# Side-chain preferences of an antibody Fv modeled against ribosomal protein uL24

The surface covered by the binder consisted of several strands and adjoining loops of the large ribosomal subunit protein uL24 from Verrucomicrobiota. There, hydrophobic leucine, isoleucine and methionine side chains lay among glutamates, lysines and arginines. All structures and binding effects described here were computed, and none was tested by experiment.

Target sequence: MKNRLKNGDEVVILSGEHKGERGKILQVFPRRERVLVEAINMIKRHQKKESDTKNPEGGILEREAPIHLSKVMKADLYDQRRATKNTGDEGSG

Starting Fv: VH: EVQLQESGPSLVKPSQTLSLTCSVTGDSITYYSWNWIRKFPGNKLEYMGYINFKGSANYNPSLESRISITRDTSKNQYYLQLNSVTTEDTATYFCARLPYLGFNAYWGQGTTLTVSS VL: QAVVTQESALTTSPGETVTLTCRSSTGAVTKGSAANWVQEKPDHLFTGLIGGRNDRLPGVPARFSGSLIGDKAALTITGAQTEDEAIYFCALRHSSLYVFGGGTKLTVL

Predicted starting complex, target first:
């Protein structure tokens, strides 16, 4: 059964460049099976100039890009599974 | 060019509330997380907390009962409120944008606040 | 609660290589710790040097580099210069919050 993720939950990144990092969920996109995790998977975005802006030099922004839900686990569940790994509650997953 | 400037009183009495403002120019506060950091006499730094681009705040647990970080996006300002201050809250207070990845860090010049009778 | 430990003071000479370290009481410093390095010069002038991926921040001289060495974060100054005399702080990230070390006072003689 998949964990229900919501905004503000702390998660652990399970794989990829950010494996082992922790962060809070900023937004969940259930239909795309994606999530934004604070400070994780940061990308540069160019702010388009259409008129005067608060970033007059043509801004480059840092923003989280979505990652797949399968790459995260709630931190409390992750820590619980680590604590019980040697007790026979490891399951097949 | 991003610039941060702290403002507020330089003296607060014990048991009162410390309130500081960080004014940000050159970028929108809705794009990043924005931090409060203080430096005590004796050169120790303490990370106090941040407010993220959605306006949600997260605080150092040691301060959680007393601290509030808020913002006003129309003024491009964010704020620190620290309740029930004591002389141990005497410090220089900095607002800062800290990078998550390889982007510029920006610090304000700091504002010294003394808690004294 | 994590304690972040740095050397209190180091002395070097112009042209020498010096390495400052940053240790966590909670265990080894890893990529997930997102170690940041900042320089403080007189008048409370804070300048970011190294970001959370050991990357040199824009405009920072090439002599500054960040790395993980063993269980610690490290800041290396290759070919120290007299203007590098300053206090250097590291910050380690724990659950979206940073913890600062006590700072290293670097003297360049």
């Amino acid at each position: 059964m998949k964990n229900r993720l919501k905004n503000g939950d702390e998660v652990v990144i399970l794989s990829g460049e950010h494996k082992g990092e922790r962060g809070k969920i900023l937004q969940v996109f259930p239909r795309r099976e994606r999530v934004l995790v604070e400070a994780i998977n940061m990308i540069k975005r160019h702010q388009k100039k259409e008129s005067d802006t608060k970033n007059p030099e043509g801004g480059i922004l840092e923003r989280e890009a979505p990652i797949h839900l399968s790459k995260v686990m709630k931190a409390d569940l992750y820590d619980q599974r680590r604590a019980t790994k040697n007790t026979g509650d490891e399951g097949s997953g | 060019e991003v610039q941060l400037q702290e403002s507020g009183p330089s003296l607060v009495k014990p048991s009162q509330t410390l309130s500081l403002t960080c004014s940000v120019t050159g970028d929108s506060i809705t794009y990043y997380s924005w931090n409060w950091i203080r430096k005590f006499p004796g050169n120790k730094l303490e990370y106090m907390g941040y407010i993220n681009f959605k306006g949600s705040a997260n605080y150092n647990p040691s301060l959680e009962s007393r601290i509030s970080i808020t913002r006003d996006t129309s003024k491009n300002q964010y704020y620190l409120q620290l309740n029930s201050v004591t002389t141990e809250d005497t410090a220089t207070y900095f607002c800062a944008r800290l990078p998550y990845l390889g982007f510029n860090a920006y610090w304000g010049q700091g504002t010294t606040l003394t808690v004294s009778s | 609660q994590a304690v972040v430990t740095q050397e209190s003071a180091l002395t070097t000479s112009p042209g020498e290589t010096v390495t400052l370290t940053c240790r966590s009481s909670t265990g080894a410093v890893t990529k997930g710790s997102a170690a940041n390095w900042v320089q403080e010069k007189p008048d409370h002038l804070f300048t970011g040097l190294i970001g959370g991926r050991n990357d040199r921040l824009p405009g920072v001289p090439a002599r500054f580099s960040g790395s993980l060495i063993g269980d610690k974060a490290a800041l290396t100054i290759t070919g120290a210069q007299t203007e590098d005399e300053a206090i250097y702080f590291c910050a380690l990230r724990h659950s979206s919050l940073y913890v600062f070390g006590g700072g290293t006072k670097l003297t360049v003689l």

Binder residues are labeled VH or VL, and numbering runs sequentially along each chain rather than by an antibody scheme. Each variant was made from the parent sequence, meaning the best design up to that point.

## 1. VH Tyr32

This variant carried phenylalanine in place of VH Tyr32, a CDR-H1 residue that rested against target Leu61. In summary, the prediction was a large setback. The Fv could no longer be placed reliably on the target. Phenylalanine keeps the ring, so the hydroxyl presumably mattered, although the leucine contact did not explain why.

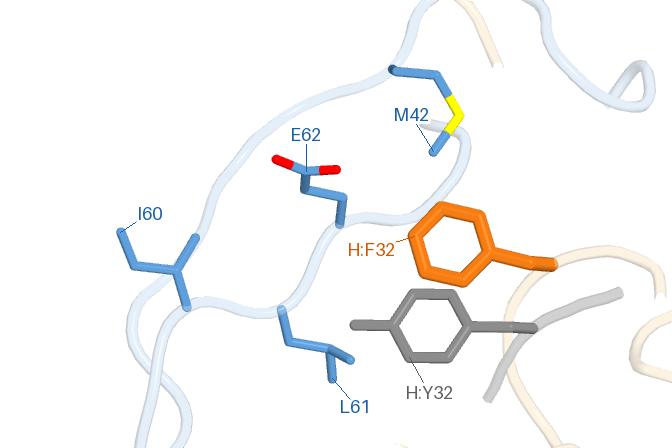
Phenylalanine (new side chain, orange) in place of VH Tyr32 (old, gray), with target Met42, Ile60, Leu61 and Glu62 (blue). Here and below, any dashes link polar atoms that lie close in one sampled model; the text goes by what most predictions agree on, which may be fewer bonds.

## 2. VH Asn58

Serine was put in place of VH Asn58 in CDR-H2, which grazed target Lys24. The mutation left the predicted hold on the target about as it was, and was not kept. The serine hydrogen-bonded to that lysine, and VH Tyr32 to target Glu57. However, VH Lys54 lost its bond to the target Leu26 backbone, and VL Arg53 its salt bridge with target Glu17. Gains and losses may have canceled.

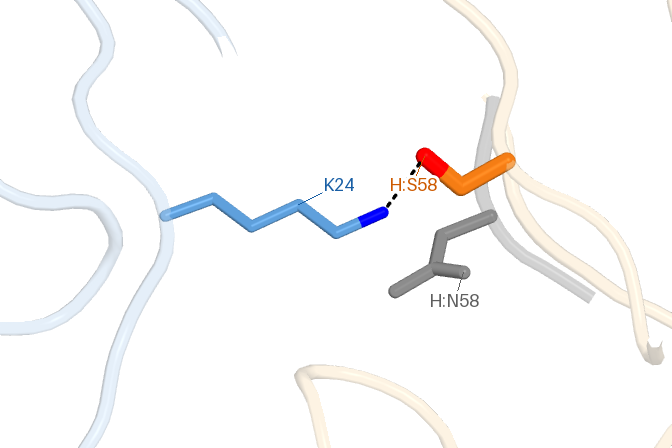
Serine in place of VH Asn58, beside target Lys24.

## 3. VH Phe53

Valine was tried in place of VH Phe53, whose ring extended from CDR-H2 onto target Leu26 and Arg63; modeled binding dropped. No dependable binding geometry emerged. The short, branched valine probably could not cover the surface that the ring had reached.

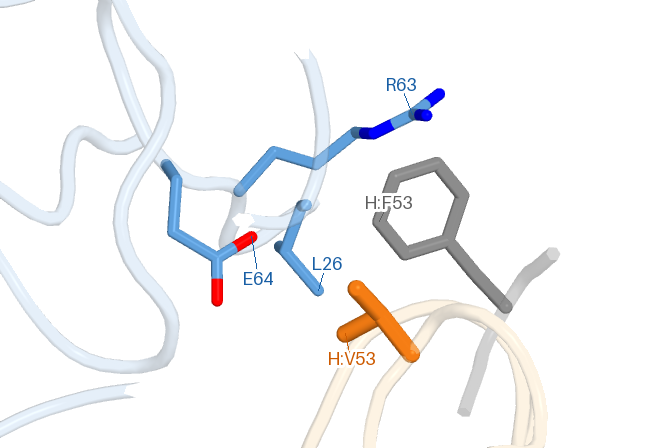
Valine in place of VH Phe53, with target Leu26, Arg63 and Glu64.

## 4. VH Gly26

Glutamate was introduced in place of VH Gly26, where CDR-H1 brushed target Lys54, Asn55 and Pro56. The computed result was a setback. The position of the Fv was uncertain, leaving the cause open. Glycine permits backbone angles that other residues disfavor, so the glutamate may have strained its own loop or crowded the target's.

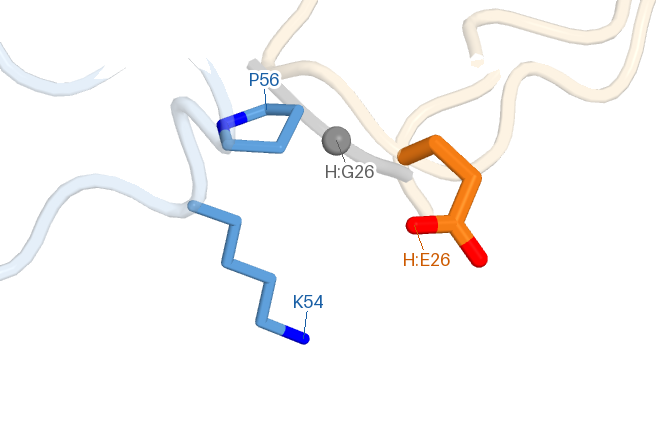
Glutamate in place of VH Gly26, near target Lys54 and Pro56.

## 5. VH Tyr50

This variant had tryptophan in place of VH Tyr50, a CDR-H2 residue that lay against target Glu38 and hydrogen-bonded to it. The mutation left the predicted hold far looser than that of the parent sequence. Modeling gave no trustworthy arrangement of the complex. The bulkier indole, which lacks a hydroxyl, plausibly fitted poorly beside the glutamate.

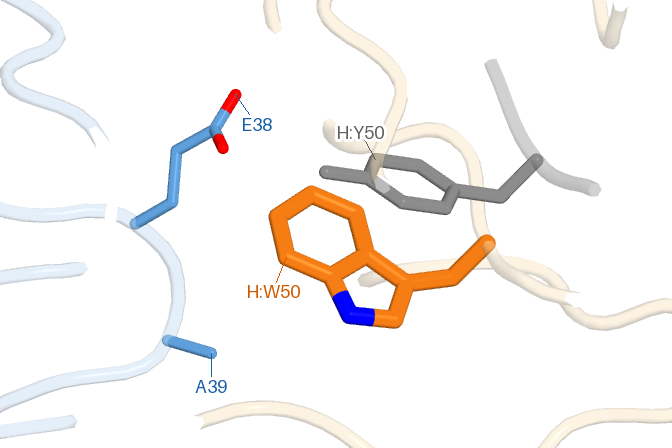
Tryptophan in place of VH Tyr50, with target Glu38 and Ala39.

## 6. VH Asn104

Glutamine was tried in place of VH Asn104, a CDR-H3 residue without a consistent target contact; binding rose, according to the model. The glutamine, longer by a methylene group, just reached target Glu57. So faint a contact hardly explained the gain, and an indirect effect on loop shape was possible. This variant became the parent sequence.

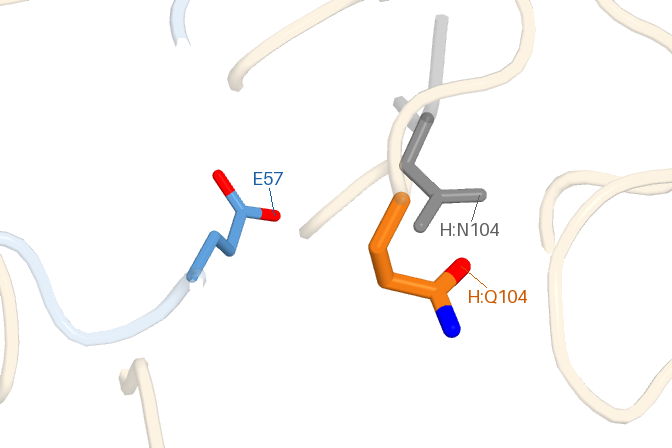
Glutamine in place of VH Asn104, near target Glu57.

## 7. VH Tyr32 and VL Arg93

Leucine in place of VH Tyr32 was combined with asparagine in place of VL Arg93 in CDR-L3. In the new parent sequence, the tyrosine hydrogen-bonded to target Glu57 and leaned on target Leu61 and Glu62, while the arginine formed a salt bridge with target Glu21 and touched target Ala39. Overall, the pair was predicted to be a large setback. The complex was poorly defined. Removing either the phenol ring or the positive charge could have been costly, but the effects were not separable.

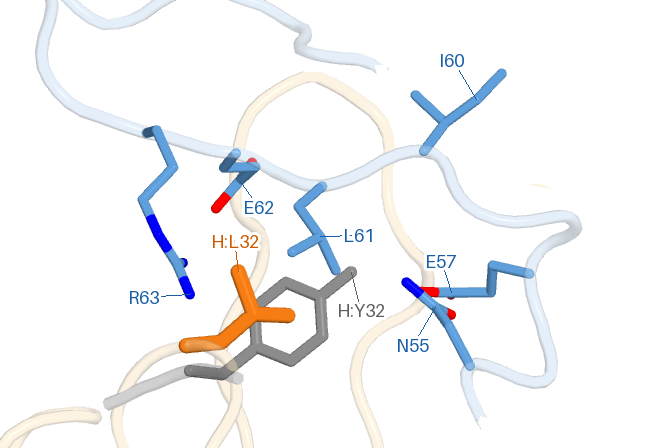
Leucine in place of VH Tyr32, overlaid on the parent pose, with target residues including Glu57, Leu61 and Glu62.

## 8. VH Tyr32

Phenylalanine in place of VH Tyr32 recurred, now in a background where the tyrosine bonded to target Glu57 besides contacting target Leu61 and Glu62. It again left the computed hold far looser, with no reliable placement of the Fv. Neither phenylalanine nor leucine can donate a side-chain hydrogen bond to a carboxylate, which suggested that this position needed the hydroxyl as well as hydrophobic bulk.

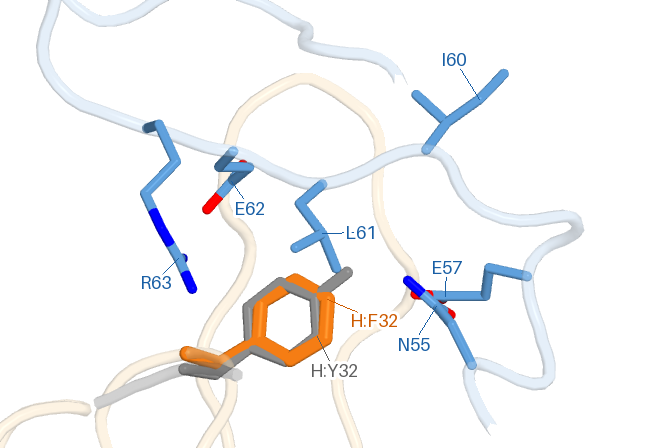
Phenylalanine in place of VH Tyr32, overlaid on the parent pose, with target residues including Asn55, Glu57 and Leu61.

## 9. VH Lys54

Arginine was tried in place of VH Lys54, which bonded from CDR-H2 to the backbone of target Leu26; predicted binding rose. The arginine formed a salt bridge with target Glu64, probably helped by the reach of its broad guanidinium group. Elsewhere, VL Thr30 bonded to the target Glu17 backbone, VL His94 and Ser95 engaged target Glu21, and VH Asp27 no longer sat close to the like-charged target Glu57. These changes apparently outweighed the lost contacts between VH Tyr50 and target Glu38. The mutation was carried forward.

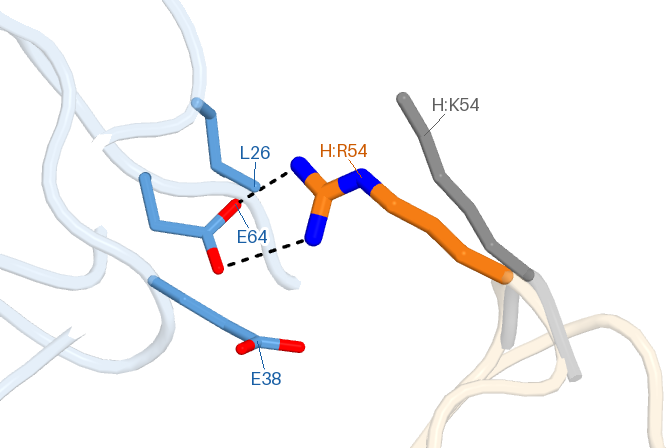
Arginine in place of VH Lys54, with the parent overlaid on the new pose beside target Leu26, Glu38 and Glu64.

## 10. VH Leu101 and VL Thr30

This variant paired asparagine in place of VH Leu101 with isoleucine in place of VL Thr30. The CDR-H3 leucine nestled among target Met42, Ile43, Lys44 and Glu62, its backbone bonding to the latter two. The CDR-L1 threonine contacted target Glu17 and bonded to its backbone. In sum, the model indicated a large setback, and it could not settle on a binding mode. A polar amide would suit the leucine's site poorly, and isoleucine lacks threonine's hydroxyl, so either mutation could have contributed.

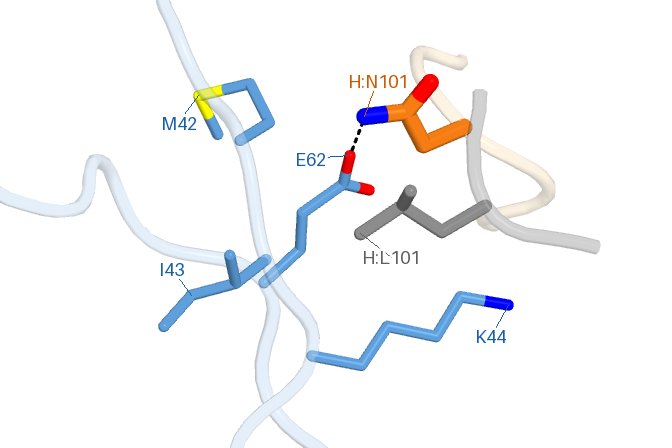
Asparagine in place of VH Leu101, with target Met42, Ile43, Lys44 and Glu62.

## 11. VH Leu101 and VL Arg53

Serine in place of VH Leu101 accompanied alanine in place of VL Arg53. The leucine occupied the site around target Met42, and the CDR-L2 arginine formed a salt bridge with target Glu17. Together, the mutations left the expected hold far looser. New contacts could not be assigned with confidence. Shortening these side chains probably sacrificed both nonpolar packing and charge pairing, in unknown proportions.

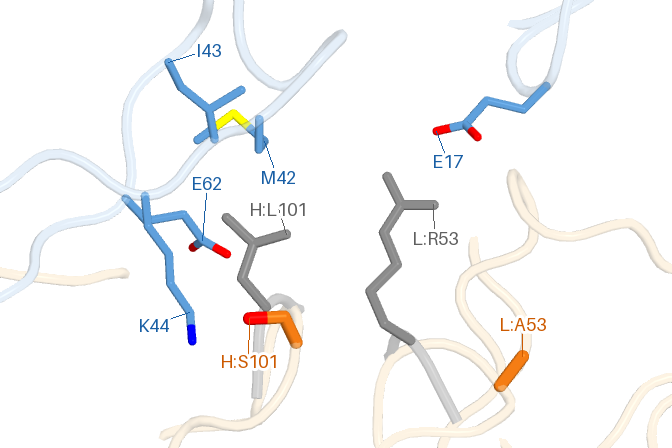
Serine in place of VH Leu101 and alanine in place of VL Arg53, overlaid on the parent pose, with target Glu17, Met42, Ile43, Lys44 and Glu62.

## 12. VH Tyr31 and VH Phe53

Asparagine was tried in place of VH Tyr31, a CDR-H1 neighbor of target Leu61, together with tyrosine in place of VH Phe53, which rested on target Arg63; modeled binding rose. VH Asn31 kept the leucine contact and hydrogen-bonded to target Thr53 and the target Lys54 backbone, while its own backbone bonded to target Arg63. VH Tyr53 lay along target Arg63 and Glu64 and hydrogen-bonded to the glutamate, which lost its salt bridge with VH Arg54. VH Val2 and Asp27 settled against target Pro56, and VH Tyr50 regained its bond to target Glu38.

The richer hydrogen bonding plausibly suited this polar region, although neither mutation could be credited alone. Both entered the parent sequence.

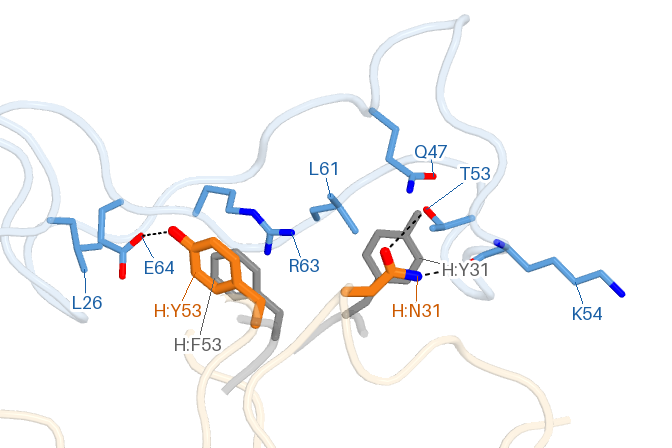
Asparagine in place of VH Tyr31 and tyrosine in place of VH Phe53, with target residues including Thr53, Lys54, Leu61, Arg63 and Glu64.

## 13. VL His94

Tyrosine was put in place of VL His94, a CDR-L3 residue that abutted target Glu21. The prediction amounted to a setback. The tyrosine found no lasting partner, and the bonds from VL Thr30 and Ser95 to target Glu17 and Glu21, respectively, disappeared. The larger ring may have unsettled this edge of the interface, despite new bonds from VH Arg54 to target Gln27 and from VL Arg53 to target His18.

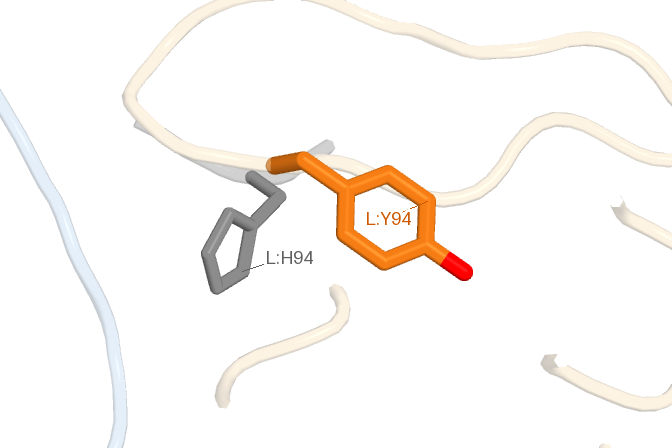
Tyrosine in place of VL His94, with the parent overlaid on the new pose and no target residue near enough to draw.

## 14. VH Leu101 and VL His94

Serine in place of VH Leu101 was combined with tyrosine in place of VL His94. The leucine had contacted target Met42, Ile43, Lys44 and Glu62, and the histidine target Glu21. The pair left the predicted hold far looser. The serine only skimmed target Glu62, and the tyrosine made no stable contact. The Fv shifted, gaining bonds to target Gln27 and Glu10 but losing its packing against target Pro56 and the bond from VH Asn58 to target Glu38. Because the tyrosine alone had cost less, removal of the leucine probably added to the penalty.

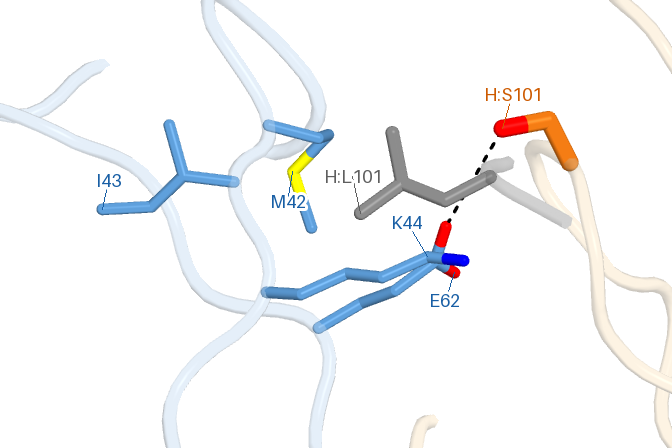
Serine in place of VH Leu101, with target Met42, Ile43, Lys44 and Glu62.

## 15. VL Ser95

Asparagine was tried in place of VL Ser95 in CDR-L3. The serine had bonded through its backbone to target Glu21, and it both touched target Arg22 and bonded to that residue's backbone. Computed binding held roughly steady. Asparagine reproduced all these contacts, suggesting that either small polar residue served. The parent sequence was retained.

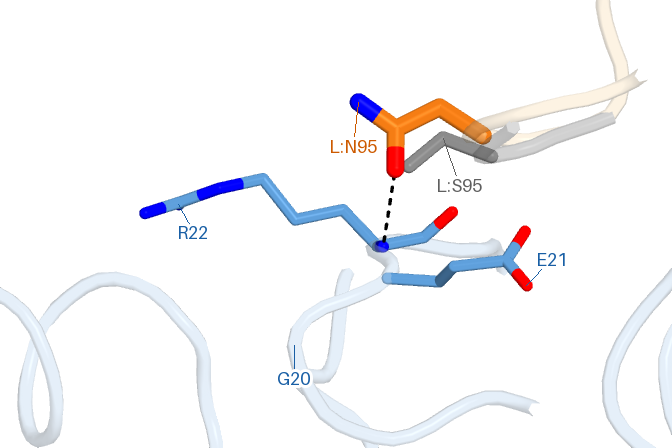
Asparagine in place of VL Ser95, with target Gly20, Glu21 and Arg22.

## 16. VH Asp27

This variant carried proline in place of VH Asp27, a CDR-H1 residue lying against target Pro56. On balance, the change was predicted to be neutral, and it was not adopted. The new proline made only glancing contact with target Asn55, and VH Tyr100 lost its contact with target Ala39. The aspartate's packing therefore seemed dispensable.

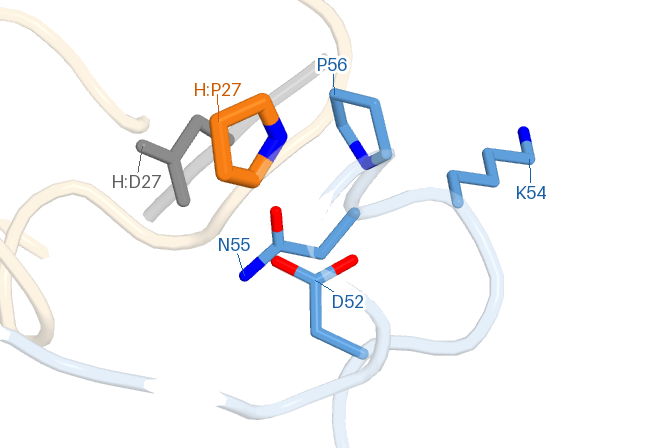
Proline in place of VH Asp27, with target Asp52, Lys54, Asn55 and Pro56.

## Final design and preferences of the target

The best design was variant 12, whose VH carried asparagine in place of Tyr31, tyrosine in place of Phe53, arginine in place of Lys54 and glutamine in place of Asn104. It was predicted to bind far better than the starting Fv, with moderate confidence in the modeled interface.

Final Fv: VH: EVQLQESGPSLVKPSQTLSLTCSVTGDSITNYSWNWIRKFPGNKLEYMGYINYRGSANYNPSLESRISITRDTSKNQYYLQLNSVTTEDTATYFCARLPYLGFQAYWGQGTTLTVSS VL: QAVVTQESALTTSPGETVTLTCRSSTGAVTKGSAANWVQEKPDHLFTGLIGGRNDRLPGVPARFSGSLIGDKAALTITGAQTEDEAIYFCALRHSSLYVFGGGTKLTVL

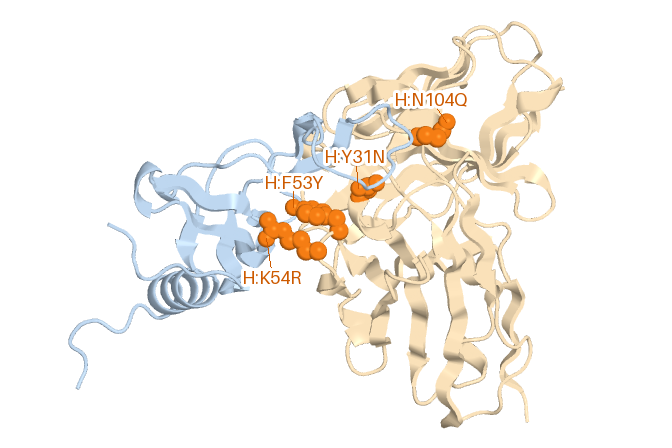
The final complex, with the target pale blue, the binder pale orange and side chains that differ from the start as orange spheres.

The predictions favored a binder anchored on target Met42 to Lys44 and Ile60 to Glu62. VH Leu101 supplied hydrophobic bulk there, flanked by the aromatic VH Tyr100 and Phe103. VH Tyr32 provided a ring against target Leu61 and a hydroxyl for target Glu57, which also paired with VH Arg97.

Around this core, the models preferred hydrogen-bonding side chains: VH Tyr50 at target Glu38, VH Asn31 and Tyr53 as a pair, arginine at VH 54 and, for unclear reasons, glutamine at VH 104. Histidine was preferred to tyrosine at VL 94, whereas VH 27, VH 58 and VL 95 each tolerated the replacement tested.

The predictions argued against removing the VH Tyr32 hydroxyl, enlarging VH Tyr50 to tryptophan, shrinking the ring at VH 53 to valine, or placing glutamate at VH 26. Small polar residues at VH 101 also appeared unfavorable, although they were tested only alongside other mutations.